Student: The target is a putative pre-16S rRNA nuclease from Acidobacteriota, possibly one domain of it: MMGLDVGSKTIGVAVSDLLGYTAQGLQTIRRQNKRKDFESLAALIRDYSVREIIVGYPLQMSGAEGTQASKMQDFAEELRRKFKLPVHLWDERLSSAEANRVLRDSEMSIKRRGEVVDRLAAVLILQSFMRHRESQQR

The starting nanobody, numbered sequentially along its chain, is: EVQLQESGGGLVQAGGSLRLSCAASGSTSSILYTGWYRQAPGKQREVVAVIEYDGYTMYVDSVKGRFTISRDNAKNTVYLQMNSLKPEDTAVYYCNVLTVLDLDEPEWGKGTLVTVSS

Computed backbone of the complex, before any changes:
């Protein structure tokens, strides 16, 4: 599995182990344009044998669901079309707050927190999805 | 940086129990999860159980109901209680951690051998 935290300037990336129990971060993609961003994702999908993609999307703003949700649904559909893989949208509201809390608790410097936050958010999105899937199976 | 030391392995009869320990030192507040893995002779290393930073636990199907992962925060130690052991559980058991300091490379212990005789 691959987890994505899609921002305006960066895409945070995480991958799971083969059985879907643990996640680890990969190098954050610095967004350039859709073609180059998807080339970067294609390389990671190939190198890590990704079989499904989880895309975090925010549902935090009561009035913004139509705008940001629509953009993320379009992004997910482009991923499905390009890579022919299952793509799940996953609510990241708790994952974003959790990322900031984890970084504060880690004794990490403010500068270093900024360097890792996108990757950590992607890890937490993927972990949250794997936890949910595991709970549904038993 | 986090360093890991496994202990508690050994020889046990089928049906017996062992408790493995994974003691962590260093920047332990940076840990996102601790996992137990095993590698049997001639096989790839596989996940057995995971405990996340908030206490959520997951187990592979082959050990559910027999193994319990737990954490003692005061000792910075994660345990794997292994009950109803089978010869198929024979392997080198490793713990690992993922930290916010190095999100793309888990830190691994050296491993502890568990042998289950019939």
């Amino acid at each position: 599995m691959m987890g994505l935290d899609v921002g305006s300037k960066t895409i945070g990336v995480a991958v799971s182990d083969l059985l879907g129990y643990t996640a680890q971060g990969l190098q954050t993609i610095r967004r350039q344009n859709k073609r180059k961003d998807f080339e970067s994702l294609a390389a990671l999908i190939r190198d890590y044998s990704v079989r499904e993609i989880i895309v975090g999307y925010p549902l935090q703003m009561s009035g913004a669901e139509g705008t940001q949700a629509s953009k993320m649904q379009d992004f997910a559909e482009e991923l499905r079309r390009k890579f022919k893989l299952p793509v799940h949208l996953w609510d990241e509201r708790l994952s974003s707050a959790e990322a900031n809390r984890v970084l504060r608790d880690s004794e990490m410097s403010i500068k270093r927190r900024g360097e890792v936050v996108d990757r950590l958010a992607a890890v937490l999105i993927l972990q949250s999805f794997m936890r949910h899937r595991e709970s549904q199976q038993r | 940086e986090v360093q890991l030391q496994e202990s508690g392995g050994g020889l046990v009869q089928a049906g017996g129990s062992l408790r493995l320990s994974c003691a962590a030192s260093g920047s332990t507040s940076s840990i996102l999860y601790t996992g137990w893995y095993r590698q049997a002779p001639g096989k790839q290393r596989e996940v057995v159980a995971v405990i996340e930073y908030d206490g959520y636990t997951m187990y592979v199907d082959s050990v559910k109901g027999r193994f319990t992962i737990s954490r003692d925060n005061a000792k910075n130690t994660v345990y794997l209680q292994m009950n109803s052991l089978k010869p198929e559980d024979t392997a080198v058991y490793y713990c690992n951690v993922l930290t916010v300091l190095d999100l793309d490379e888990p830190e691994w212990g050296k491993g502890t051998l568990v042998t289950v005789s019939s």

What is the site like?

Tutor: The target offers a strand around Thr22 to Leu26, beside helices bearing hydrophobic residues such as Val102 and Leu120 and charged ones such as Arg119, Arg131 and Glu134. All structures and outcomes here are computational predictions, not laboratory measurements. Each trial is compared with the template, the best design so far.

Student: What does Y33R do in CDR1?

Tutor: Tyr33 rests on the target's Thr22 and hydrogen-bonds to its Ala23 backbone. Computed binding is essentially unchanged, so the template stays. Arginine preserves both contacts, suggesting the ring is dispensable.

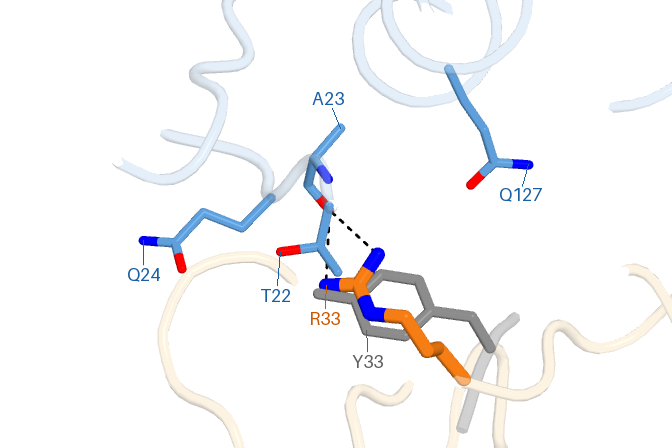
Y33R near the target's Thr22 and Ala23, with the old side chain gray, the new one orange and target residues blue. Each close-up shows one of several predicted models, with close polar atoms joined by dashes; only those that persist from model to model count as bonds in the text.

Student: And D104N in CDR3?

Tutor: Asp104 hydrogen-bonds through its backbone to the target's Gln24. Computed binding goes up, and this becomes the template. Asparagine keeps that bond and also lies against the target's Leu26 and Arg119. A neutral amide is probably easier to bury beside leucine than a carboxylate.

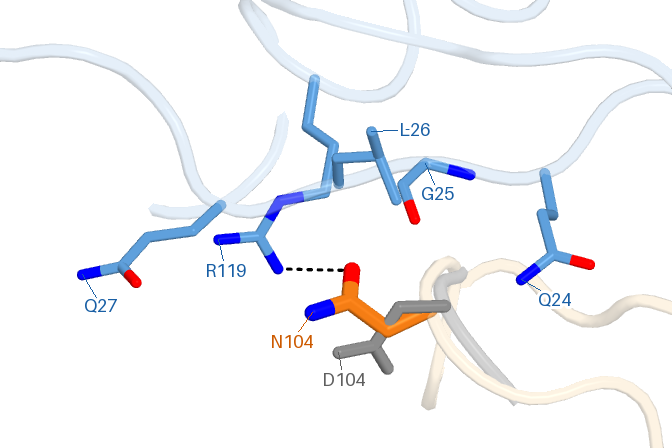
D104N with the target's Gln24, Leu26 and Arg119.

Student: What about L32W+T57E?

Tutor: Leu32, in CDR1, touches the target's Val102 and Leu120; the backbone of Thr57, in CDR2, bonds to its Arg138. The pair is predicted to destabilize the complex greatly and is dropped. No reliable pose emerges. Tryptophan may be too bulky, but either mutation could be responsible.

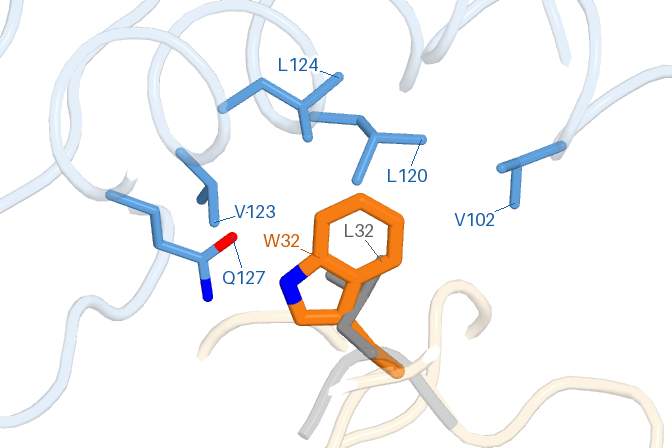
L32W with the target's Val102, Leu120 and Val123.

Student: How does Y53R+M58R fare in CDR2?

Tutor: Tyr53 contacts the target's Glu98 and Val102, and Met58 its Tyr21 and Glu134. Computed binding goes up, so both mutations enter the template. Arg53 retains Val102. Arg58 keeps methionine's contacts, adding a salt bridge to Glu134 and a hydrogen bond to the Tyr21 backbone. Those plausibly outweigh the nearby positive charge of the target's Arg131, though neither mutation can take sole credit.

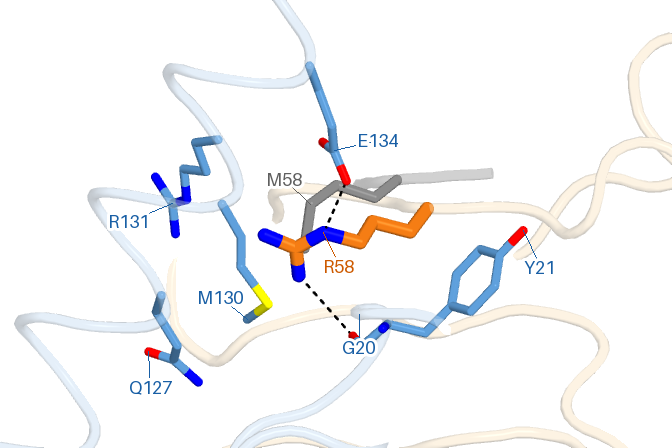
M58R with the target's Tyr21, Arg131 and Glu134.

Student: What happens with E52R+L98A?

Tutor: Glu52, in CDR2, touches the target's Gln127 and forms a salt bridge with its Arg131; Leu98, in CDR3, leans on its Gln24. Computed binding goes down sharply, and the template stands. The pose is too uncertain to read, but charge repulsion and lost packing could both contribute.

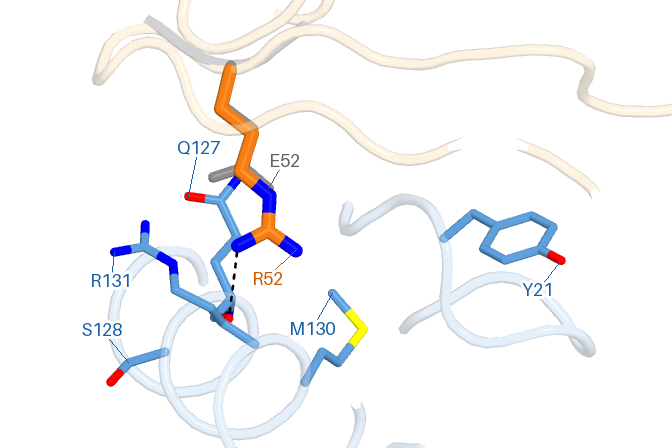
E52R with the target's Gln127 and Arg131.

Student: And D54R in CDR2?

Tutor: Asp54 also pairs with the target's Arg131. Predicted stability holds about level, leaving the template as it is. Arg54 forms a salt bridge with the target's Glu98 but sits near its Arg101 and Arg131, so gains and losses may cancel.

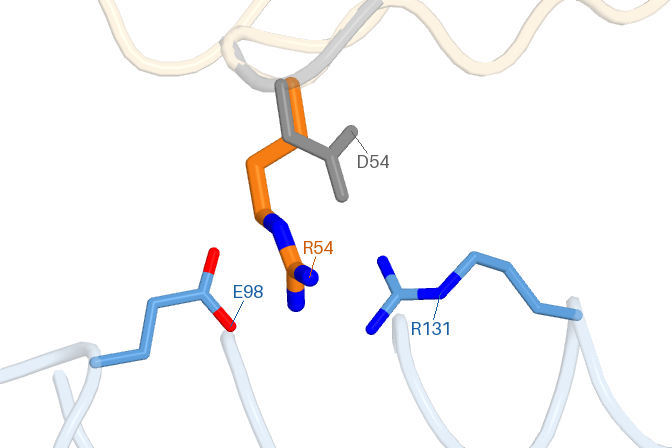
D54R with the target's Glu98 and Arg131.

Student: What comes of L32F+L103H?

Tutor: Leu32 sits on the target's Val102 and Leu120. The binder's Leu103, in CDR3, nestles against the target's Arg119 and Leu120 and makes a backbone-to-backbone hydrogen bond with its Gly25. Computed binding goes down steeply; neither mutation is kept. Phe32 reaches the target's Val123, Leu124 and Gln127, while His103 trades all of leucine's contacts for the target's Leu26. The loop seems displaced, though either change might do that.

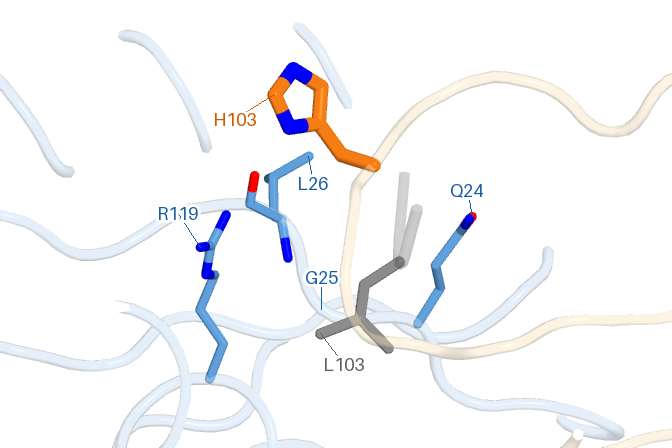
L103H with the target's Gly25, Leu26 and Arg119, the old binder laid onto the new pose.

Student: How about E52T+L103T?

Tutor: These replace the binder's contacts with Gln127 and Arg131, and with Gly25, Arg119 and Leu120, respectively. They are predicted to destabilize the complex strongly and are discarded. Thr52 finds no lasting partner, and Thr103 keeps only the Gly25 bond. Both probably fall short of where their predecessors reach.

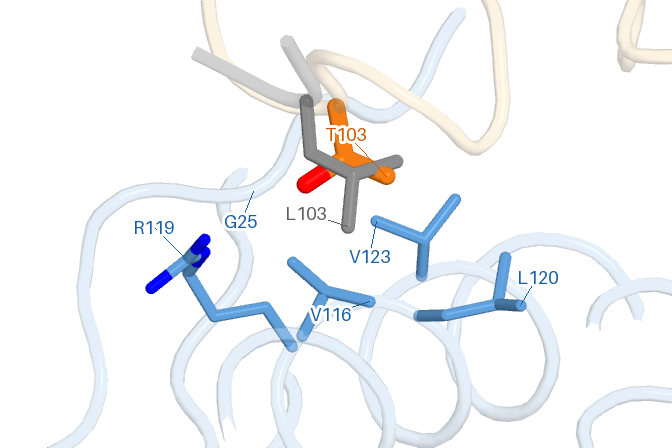
L103T with the target's Gly25, Arg119 and Leu120.

Student: And S29T+L101E?

Tutor: Ser29, in CDR1, bonds to the backbone of the target's Asp105; Leu101, in CDR3, bonds through its own backbone to the target's Arg112. Computed binding barely moves, and the template remains. Both bonds survive, probably because threonine retains a hydroxyl and the other bond needs no particular side chain.

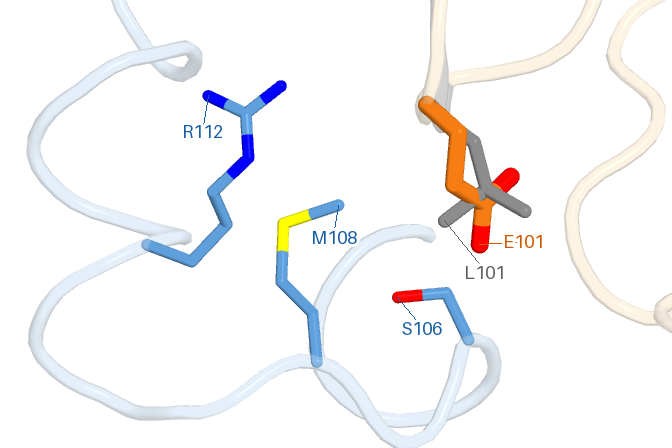
L101E with the target's Ser106, Met108 and Arg112.

Student: What does Y59F+L103G do?

Tutor: Tyr59, in CDR2, only grazes the target's Tyr21, whereas the binder's Leu103 engages Gly25, Arg119 and Leu120. Computed binding goes far down, so both are left behind. Phe59 remains peripheral, and Gly103 merely brushes the target's Gln24 and Gly25. Lost packing and a floppier loop are the likelier cause, though the pair is not separated.

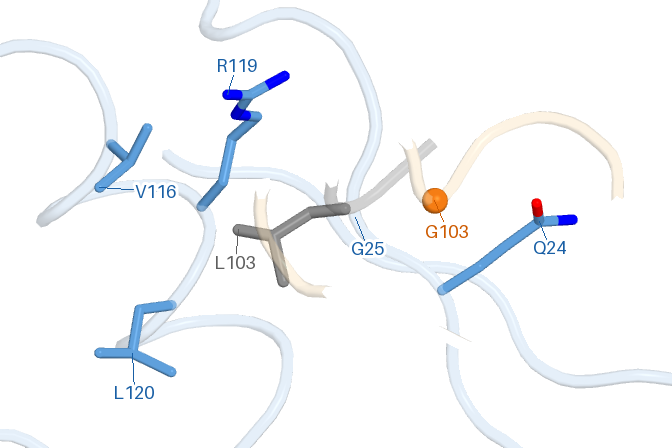
L103G with the target's Gly25, Arg119 and Leu120.

Student: What about Y56Q in CDR2?

Tutor: Tyr56 lies along the target's Arg131 and hydrogen-bonds to its Glu134. The mutation is predicted to destabilize the complex and is not adopted. Glutamine still touches Arg131 but misses Glu134, and the binder's Asp54 loses its salt bridge. The ring may brace Arg131 while carrying the hydroxyl to Glu134.

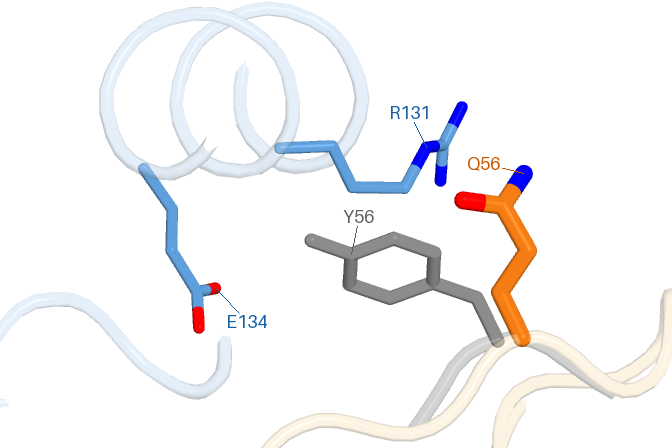
Y56Q with the target's Arg131 and Glu134.

Student: And Y56D+L103E?

Tutor: Acids replace the tyrosine touching the target's Arg131 and Glu134, and the leucine touching its Gly25, Arg119 and Leu120. Computed binding goes down drastically, and the template is retained. With no trustworthy pose, I can only infer that nearby arginines do not make up for the lost packing.

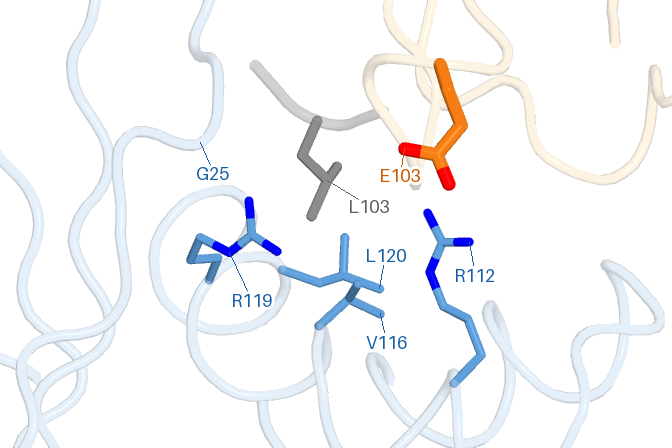
L103E with the target's Gly25, Arg119 and Leu120, the variant laid onto the earlier design's pose.

Student: How does S29H+N104S turn out?

Tutor: Ser29 bonds to the target's Asp105 backbone, and Asn104 now bonds to its Gln24, Leu26 and Arg119. Predicted stability is much the same, so the template stays. His29 hardly reaches the target, and Ser104 keeps only the Gln24 bond. The contacts do not explain this tolerance, although both serine and asparagine lack aspartate's charge.

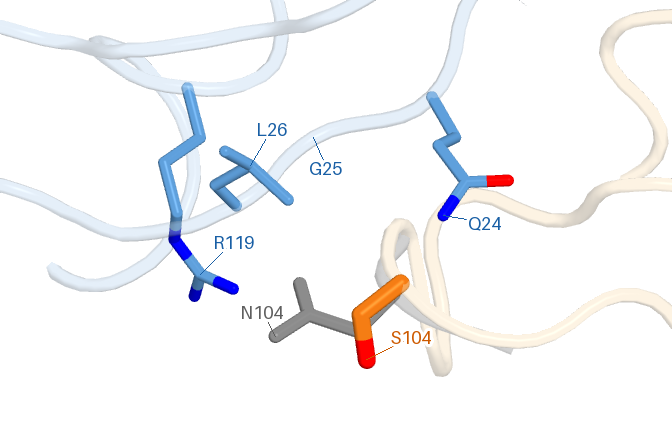
N104S with the target's Gln24, Leu26 and Arg119.

Student: What about L32F alone?

Tutor: Leu32 contacts the target's Val102 and Leu120. Computed binding goes down heavily, and leucine stays. Phenylalanine keeps both and adds the target's Val123, Leu124 and Gln127, yet the binder's Val50, Arg58 and Asn104 each lose a contact. The ring may wedge the surfaces apart, so more local contact need not mean a better fit.

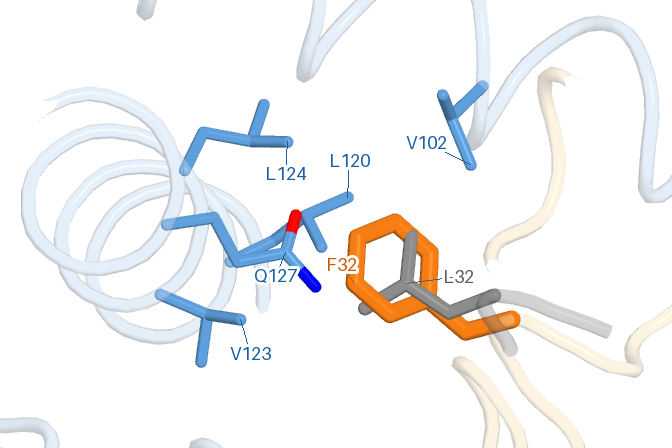
L32F with the target's Val102, Leu120, Val123, Leu124 and Gln127.

Student: And D54N+L101Y?

Tutor: Asp54 has its salt bridge to the target's Arg131, and Leu101 its backbone bond to the target's Arg112. This pair is predicted to stabilize the complex and joins the template. Asn54 scarcely meets Arg131. Tyr101 keeps the Arg112 bond, covers the target's Met108 and hydrogen-bonds to its Ser106 backbone. That added reach is a plausible cause, but no trial isolates it.

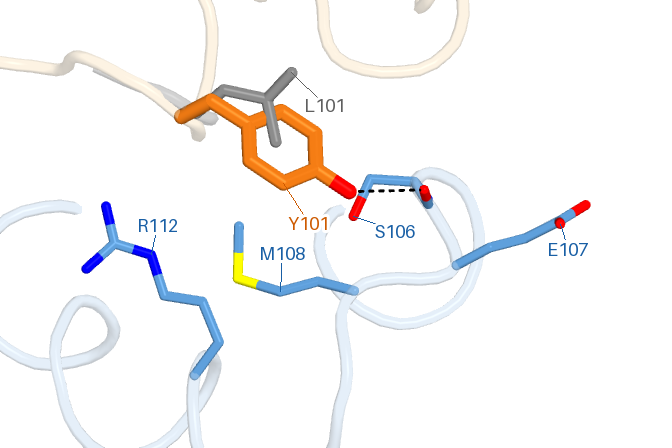
L101Y with the target's Ser106, Met108 and Arg112.

Student: What does L103W do?

Tutor: The binder's Leu103 still holds the target's Gly25, Arg119 and Leu120. Computed binding goes down a long way, and the mutation is dropped. Tryptophan retains only Arg119. It seems too large to fit while keeping the backbone paired with Gly25.

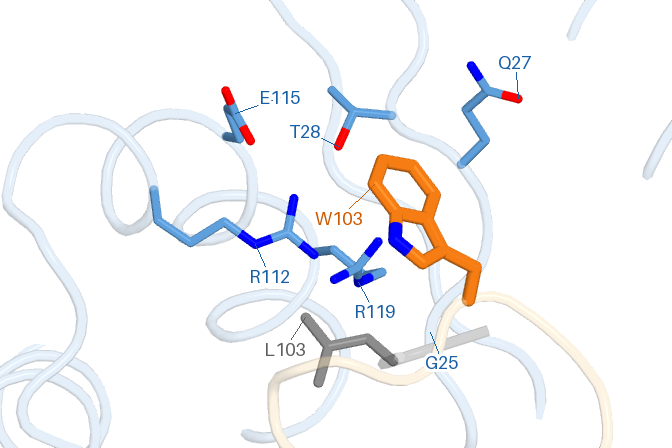
L103W with the target's Gly25 and Arg119, the old binder laid onto the new pose.

Student: Which design comes out best overall?

Tutor: The one carrying Y53R+D54N+M58R+L101Y+D104N, with a confidently modelled interface and computed binding far above the start: EVQLQESGGGLVQAGGSLRLSCAASGSTSSILYTGWYRQAPGKQREVVAVIERNGYTRYVDSVKGRFTISRDNAKNTVYLQMNSLKPEDTAVYYCNVLTVYDLNEPEWGKGTLVTVSS

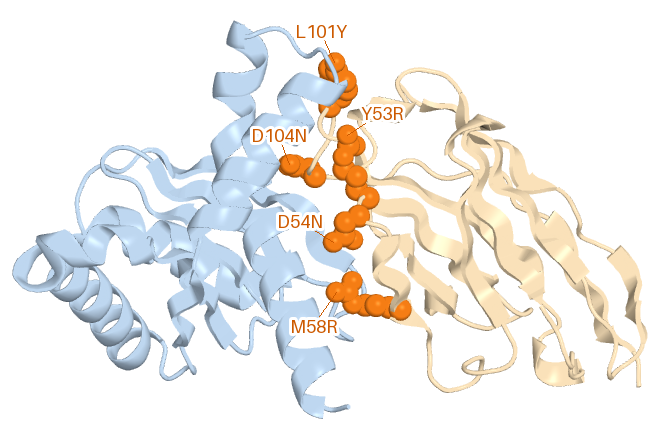
The whole final complex, with the target pale blue, the binder pale orange and side chains that differ from the start as orange spheres.

Student: So what does this target want from a binder?

Tutor: The predictions favor leucine at binder positions 32 and 103, both against the target's Leu120. Every variant altering either fares far worse, including the single mutations to larger aromatics. They also favor Tyr56 across the target's Arg131 and Glu134, and a neutral polar residue at 104. Glu52 facing Arg131 looks worth keeping, although it only changes alongside other mutations.

Arg58 beside the target's Glu134 and Tyr101 over its Met108 are favored as parts of pairs, with Arg53 and Asn54 respectively. Binder positions 29, 33 and 54 appear tolerant. Above all, the predictions argue against crowding, shrinking or charging the hydrophobic contact around Leu120, or breaking the backbone bond to the target's Gly25.